Biochemist: The target is a repressor protein, with this sequence: MKLNTEKIRELRLSKGFTQIEVAETIGYTNRNSYSQVETGKREPNLHRLSLLANLYEVTIDELMK

The starting antibody Fv is: VH: EVQLVQSGAEVKKPGASVKVSCKASGYTFSSDLFHWVRQAPGQGLEWIGYIIMDDDIITYRRKFQGRVTMTADTSTSTVYMELSSLRSEDTAVYYCARSPLLNVSGIYLDYWGQGTLVTVSS VL: DVQVTQSPSSLSASVGDRVTITCRSSQSFQSSNGKNYASWYLHKPGKAPQLLIYEASKRASGVPDRFSGSGSGTDFTLTISSLQPEDFATYYCQQTYLFRLTFGQGTKVEIK

Structural biologist: All the structures and binding effects here are predicted, and none is measured.

Biochemist: Numbering each chain sequentially, is binding better after heavy-chain p.Ile52Met with light-chain p.Ser31Asp and p.Asn33Lys, or not?

Structural biologist: No, it's predicted to be worse. Heavy-chain Ile52 rests against target His47 and Leu51, while light-chain Ser31 hydrogen-bonds to target Glu57, which Asn33 grazes. Aspartate might repel that glutamate, but the variant has no reliable pose to show it. The starting sequence remains the working design.

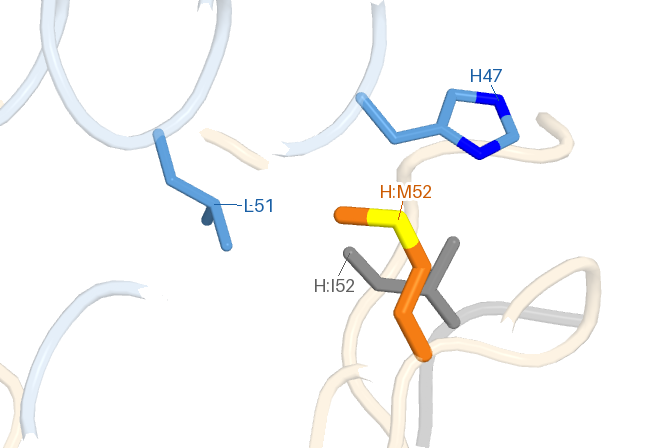
Heavy-chain p.Ile52Met beside target His47 and Leu51, with the old side chain gray, the new one orange and target residues blue. The close-ups each come from a single predicted structure, whose polar contacts are dashed; the description keeps to bonds found in a majority of the models.

Biochemist: Do you estimate that heavy-chain p.Asn103Arg and p.Val104Pro with light-chain p.Phe99Leu strengthen, weaken or preserve binding?

Structural biologist: They strengthen it greatly, by this estimate, and give the new working design. Heavy-chain residue 103 goes from brushing target Asn54 to a backbone hydrogen bond with it, and residue 104 shifts from target Asn54 to Glu57 and Val58. Light-chain Leu99 meets target Thr25, Leu51, Asn54 and Leu55, as phenylalanine does. Light-chain Tyr97 gains contact with target Phe17, while light-chain Ser32 loses its backbone bond to target Glu57. This variant alone cannot apportion the credit.

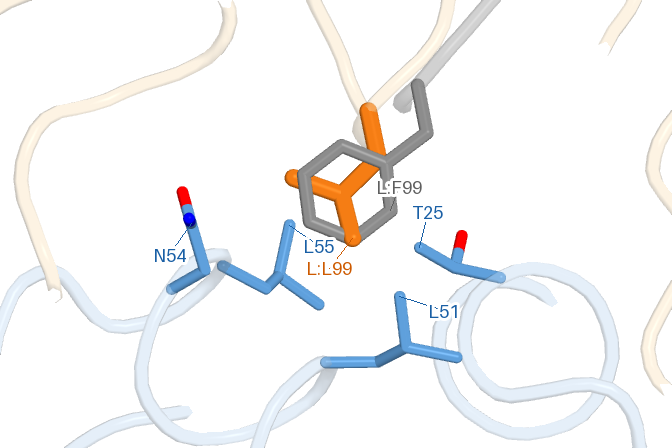
Light-chain p.Phe99Leu among target Thr25, Leu51, Asn54 and Leu55.

Biochemist: Predict how heavy-chain p.Arg103Lys with light-chain p.Gln30Leu and p.Ala56Ser affects complex formation.

Structural biologist: It is predicted to be favoured, and all three carry forward. Heavy-chain Lys103 keeps the backbone bond to target Asn54. In the light chain, residue 30 still skims target Lys15, and residue 56 still has no lasting contact. Target Asn54 gains packing from heavy-chain Leu101 and a backbone hydrogen bond from heavy-chain Gly106, so the benefit may be indirect.

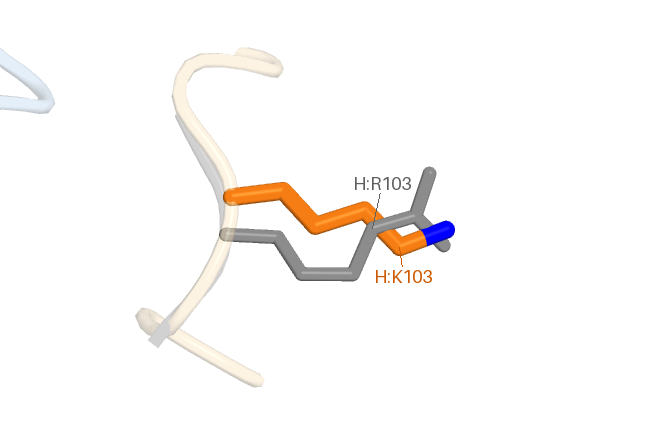
Heavy-chain p.Arg103Lys, with no target residue near enough to draw.

Biochemist: True or false: heavy-chain p.Pro100Asp, p.Pro104Val and p.Ile107Ala make a weaker binder.

Structural biologist: True, it is predicted to be much weaker. Val104 retains proline's contacts with target Glu57 and Val58, but not Thr59. Asp100 picks up a faint contact with target Asn54, and Ala107 loses one. Heavy-chain Gly106 loses its bond and light-chain Lys35 leaves target Glu57, despite gains elsewhere. Removing both prolines may loosen CDR-H3.

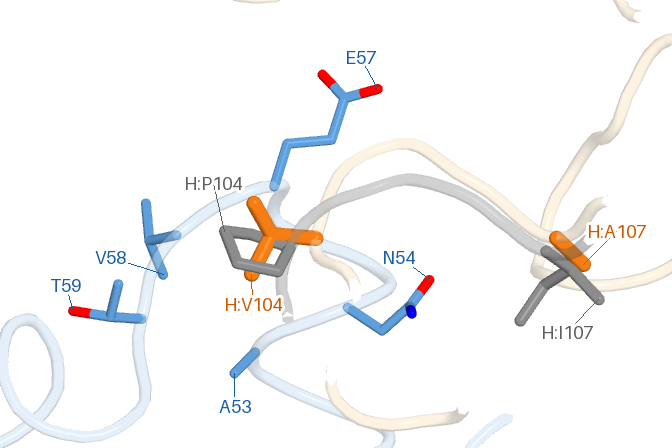
Heavy-chain p.Pro104Val and p.Ile107Ala near target Asn54, Glu57, Val58 and Thr59.

Biochemist: Give a verdict on heavy-chain p.Asp55Gly, p.Leu101Met and p.Pro104Leu: tighter, looser or the same?

Structural biologist: Looser, as modelled. Glycine gives up Asp55's hydrogen bonds to target Asn45 and His47, although heavy-chain Asp56 takes them over. Met101 keeps leucine's contacts with target Ser50, Leu51 and Asn54. Leu104 leaves the target's Glu57 to Thr59 stretch and only grazes Asn54, which may contribute.

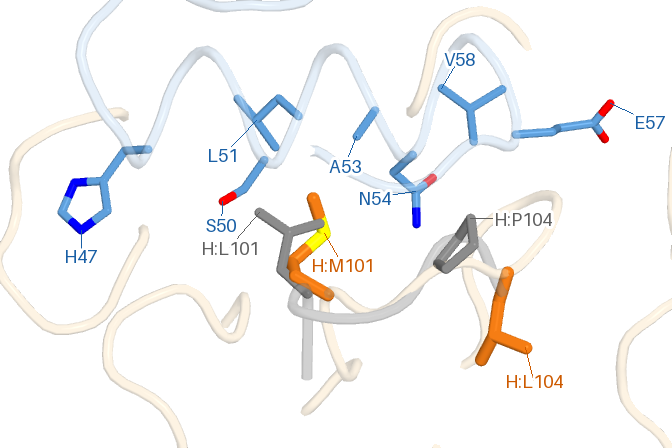
Heavy-chain p.Pro104Leu and p.Leu101Met near target Ser50, Leu51, Asn54 and Glu57.

Biochemist: Is binding better after heavy-chain p.Tyr50Ser, p.Ile52Glu and p.Pro104Met, or not?

Structural biologist: No, it's predicted to be far worse, with no dependable pose. In the working design, Tyr50 lightly touches target Thr25 and Leu51, Ile52 covers target His47 and Leu51, and Pro104 lies along target Glu57 to Thr59. A charge beside that leucine could be costly, but this is only an inference.

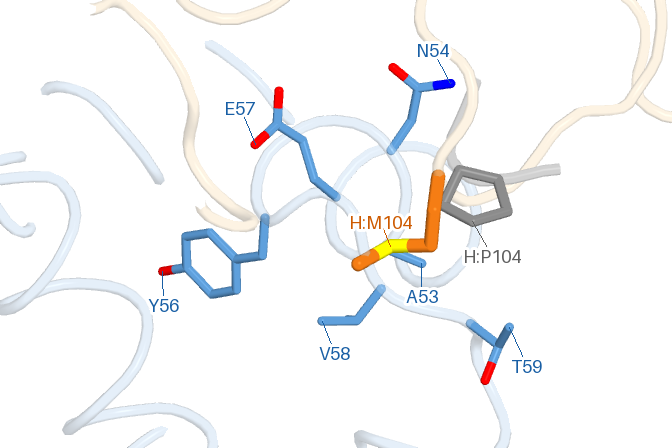
Heavy-chain p.Pro104Met, overlaid on the earlier design's pose, near target Glu57, Val58 and Thr59.

Biochemist: What is your estimate for light-chain p.Tyr37Arg: does it strengthen, weaken or preserve binding?

Structural biologist: It strengthens it, by this estimate, and joins the working design. Tyrosine at this CDR-L1 position simply leans on target Glu57. Arginine keeps that contact, adds a salt bridge, and hydrogen-bonds to target Asn54, including its backbone. Its long, positive side chain appears well suited to an acid flanked by hydrogen-bond acceptors.

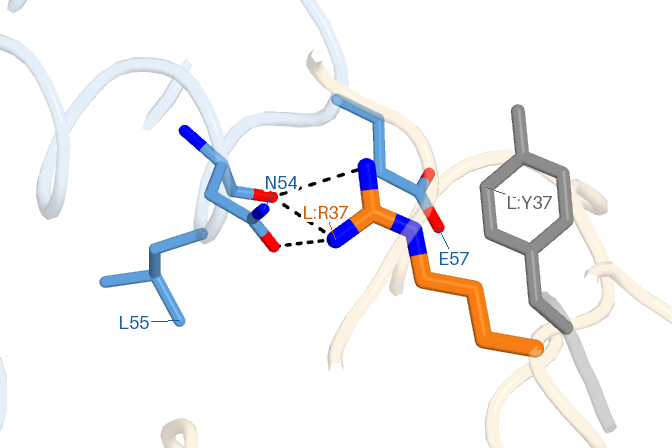
Light-chain p.Tyr37Arg beside target Asn54, Leu55 and Glu57.

Biochemist: What happens to complex formation with heavy-chain p.Ser31Leu and p.Met53Ser plus light-chain p.Arg37Tyr?

Structural biologist: It is predicted to be strongly disfavoured. Heavy-chain residue 31 goes from skimming target His47 and Ser50 to resting on Leu46 and His47, while residue 53 stays out of steady contact. Light-chain Tyr37 forfeits arginine's salt bridge and hydrogen bonds, probably part of the cost given the previous variant. Heavy-chain Asp55 and Gly106 also lose bonds to target Asn45 and Asn54, respectively.

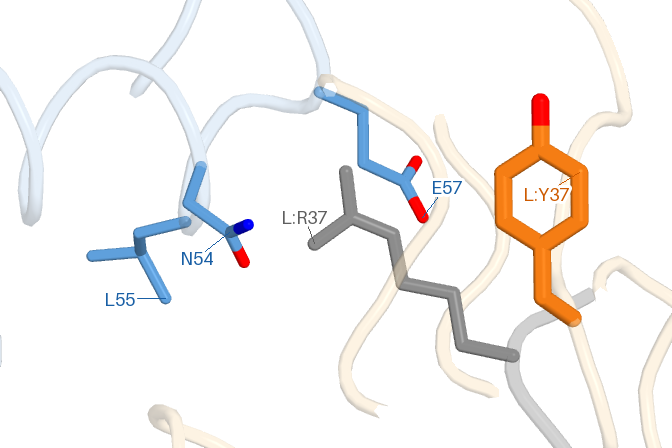
Light-chain p.Arg37Tyr beside target Asn54, Leu55 and Glu57.

Biochemist: True or false: light-chain p.Leu99Ala weakens binding.

Structural biologist: True, and the predicted loss is large. Leucine in CDR-L3 nestles among target Thr25, Leu51, Asn54 and Leu55, whereas alanine hardly reaches Thr25. That probably leaves a largely nonpolar pocket unfilled. New contacts, including a salt bridge from heavy-chain Arg62 to target Glu24, don't compensate.

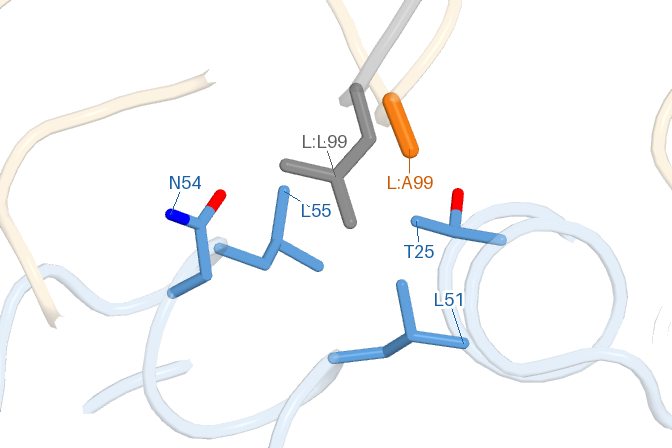
Light-chain p.Leu99Ala among target Thr25, Leu51, Asn54 and Leu55.

Biochemist: Tighter, looser or the same for heavy-chain p.Asp54Asn with light-chain p.Tyr97Arg and p.Leu98His?

Structural biologist: Much looser, by prediction. Heavy-chain Asp54 only brushes target His47, but light-chain Tyr97 and Leu98 both sit against target Phe17, with Leu98 also meeting target Glu21. More polar replacements may suit that aromatic ring poorly, though the variant's placement is too uncertain to tell.

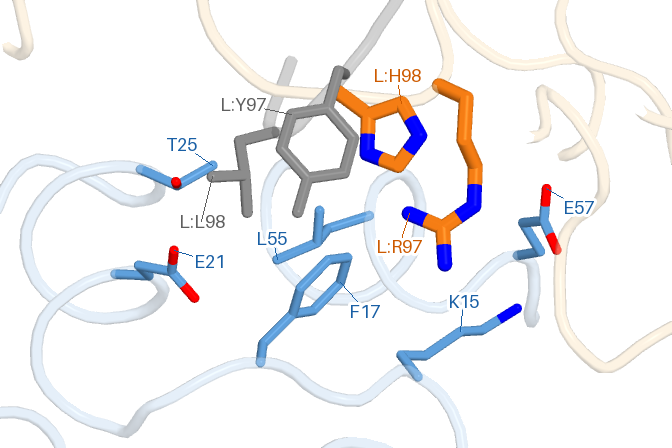
Light-chain p.Tyr97Arg and p.Leu98His, overlaid on the earlier design's pose, near target Phe17 and Glu21.

Biochemist: Is binding better after heavy-chain p.Gly106Lys, or not?

Structural biologist: No, it's computed to be worse. The backbone hydrogen bond to target Asn54 persists, so the contacts don't explain the result. Glycine may permit a loop shape that lysine strains.

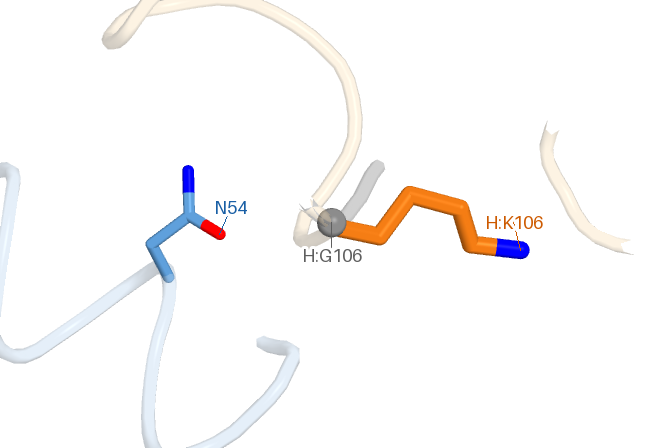
Heavy-chain p.Gly106Lys beside target Asn54.

Biochemist: Would you expect light-chain p.Leu99Val to strengthen, weaken or preserve binding?

Structural biologist: It weakens it greatly, by this estimate. Valine holds target Thr25 but loses Leu51, Asn54 and Leu55, and light-chain Tyr97 comes off target Phe17. Being hydrophobic seems insufficient without leucine's reach.

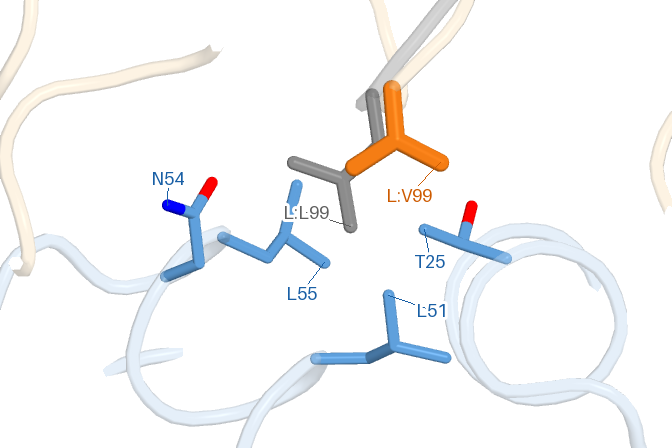
Light-chain p.Leu99Val among target Thr25, Leu51, Asn54 and Leu55.

Biochemist: Predict the effect of heavy-chain p.Ile57Arg with light-chain p.Ser32Ile and p.Tyr97Gly.

Structural biologist: Complex formation is predicted to be strongly disfavoured, and no trustworthy pose emerges. Heavy-chain Ile57 lies against target Arg48, where another arginine could be repelled. In the light chain, glycine removes the ring that meets target Phe17, while Ser32 has just a glancing contact with target Lys15 to lose. Their effects can't be separated.

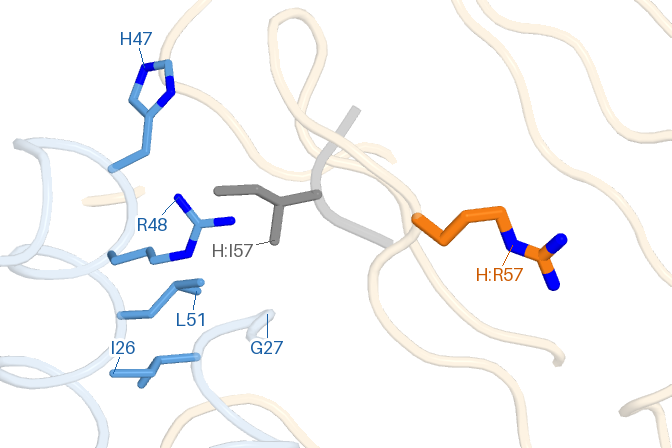
Heavy-chain p.Ile57Arg, overlaid on the earlier design's pose, near target His47, Arg48 and Leu51.

Biochemist: True or false: heavy-chain p.Tyr50Met and p.Asp55Leu with light-chain p.Arg100Tyr make a weaker binder.

Structural biologist: True, far weaker in the prediction. The new contacts are uncertain, but leucine cannot reproduce heavy-chain Asp55's hydrogen bonds to target Asn45 and His47, nor tyrosine the salt bridge from light-chain Arg100 to target Glu24. Heavy-chain Tyr50's marginal contacts with target Thr25 and Leu51 may change too.

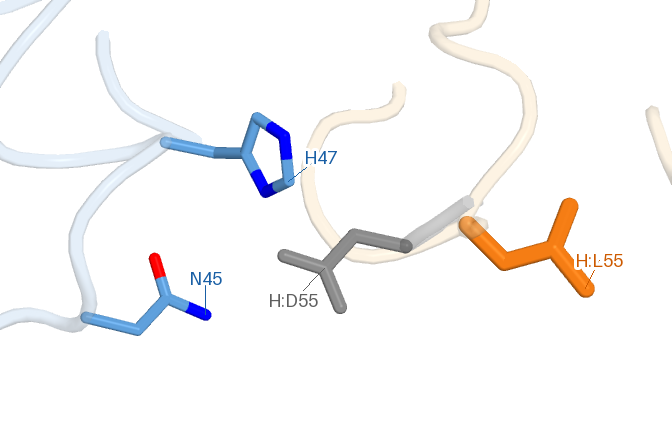
Heavy-chain p.Asp55Leu beside target Asn45 and His47.

Biochemist: Your verdict on heavy-chain p.Leu101Gly: tighter, looser or the same?

Structural biologist: Much looser, as modelled. Leucine spans Ser50, Leu51 and Asn54 on a target helix, while glycine makes no lasting contact. Heavy-chain Asp55 also loses its hydrogen bond to target His47. The leucine probably anchors CDR-H3 on that helix.

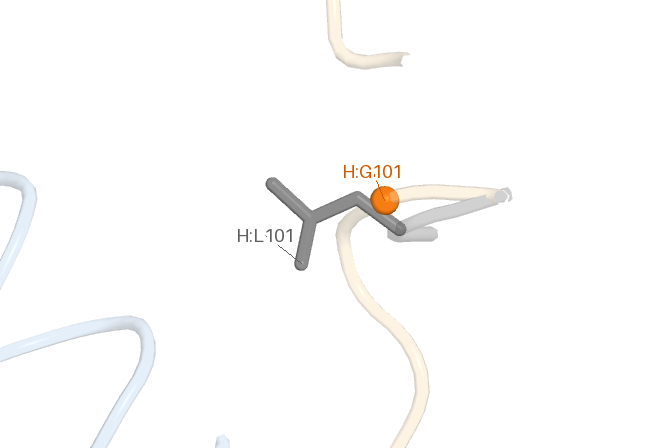
Heavy-chain p.Leu101Gly, with the old binder overlaid on the new pose and no target residue near enough to draw.

Biochemist: Is binding better after heavy-chain p.Ile57Gln, or not?

Structural biologist: No, it's predicted to be far worse. This CDR-H2 residue trades target Arg48 for Gly27 and Leu51, and heavy-chain Gly106 loses its bond to target Asn54. Isoleucine may suit the nonpolar stem of the target arginine better than a polar side chain does.

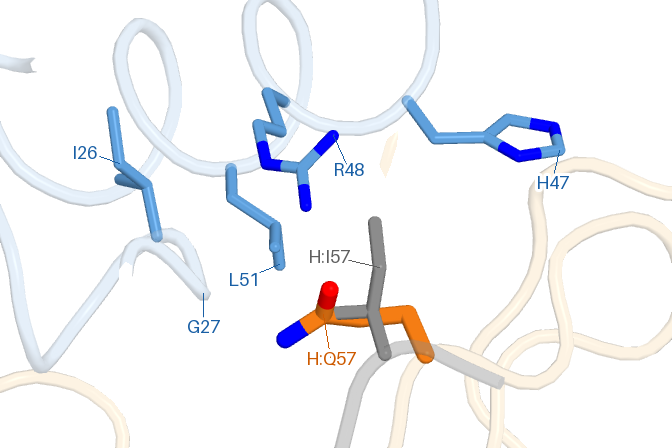
Heavy-chain p.Ile57Gln near target Gly27, Arg48 and Leu51.

Biochemist: By your estimate, does light-chain p.Leu99Phe strengthen, weaken or preserve binding?

Structural biologist: It weakens it greatly, by this estimate. Both side chains meet target Thr25, Leu51, Asn54 and Leu55, so those contacts don't explain it. However, heavy-chain Gly106 loses its backbone bond to target Asn54 while heavy-chain Leu101 gains one, suggesting that the ring shifts the fit. This isolated reversal supports a role for light-chain Leu99 in the earlier gain.

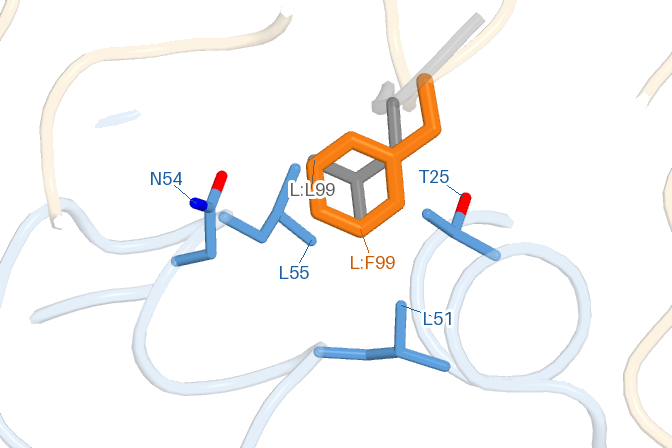
Light-chain p.Leu99Phe among target Thr25, Leu51, Asn54 and Leu55.

Biochemist: Which design is best overall?

Structural biologist: The one carrying heavy-chain p.Asn103Lys and p.Val104Pro with light-chain p.Gln30Leu, p.Tyr37Arg, p.Ala56Ser and p.Phe99Leu, relative to the start. It is predicted to bind far better, with a confidently modelled interface.

Its sequence is: VH: EVQLVQSGAEVKKPGASVKVSCKASGYTFSSDLFHWVRQAPGQGLEWIGYIIMDDDIITYRRKFQGRVTMTADTSTSTVYMELSSLRSEDTAVYYCARSPLLKPSGIYLDYWGQGTLVTVSS VL: DVQVTQSPSSLSASVGDRVTITCRSSQSFLSSNGKNRASWYLHKPGKAPQLLIYESSKRASGVPDRFSGSGSGTDFTLTISSLQPEDFATYYCQQTYLLRLTFGQGTKVEIK

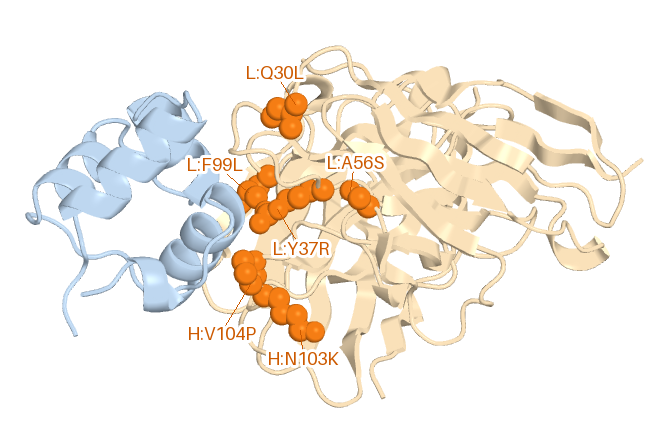
The whole final complex, with the target pale blue, the binder pale orange and side chains that differ from the start as orange spheres.

Biochemist: What does this target want from a binder?

Structural biologist: The predictions favour well-fitted nonpolar side chains around target Leu51 and polar partners for target Asn54 and Glu57. Single substitutions give the clearest evidence. In the light chain, position 99 favours leucine, with alanine and valine apparently too short and phenylalanine too bulky, and position 37 favours arginine over tyrosine. In the heavy chain, they favour Leu101 against the target helix, Ile57 beside target Arg48, and glycine at 106.

The evidence from grouped substitutions is less direct. It supports keeping heavy-chain Ile52 on target His47 and Leu51, heavy-chain Asp55 bonded to target Asn45 and His47, and heavy-chain Pro104 on target Glu57 and Val58. It also supports light-chain Tyr97 and Leu98 over target Phe17, and light-chain Arg100 opposite target Glu24.

The predictions argue against shrinking the nonpolar anchors, making them polar or removing the charged partners, even when new contacts appear elsewhere.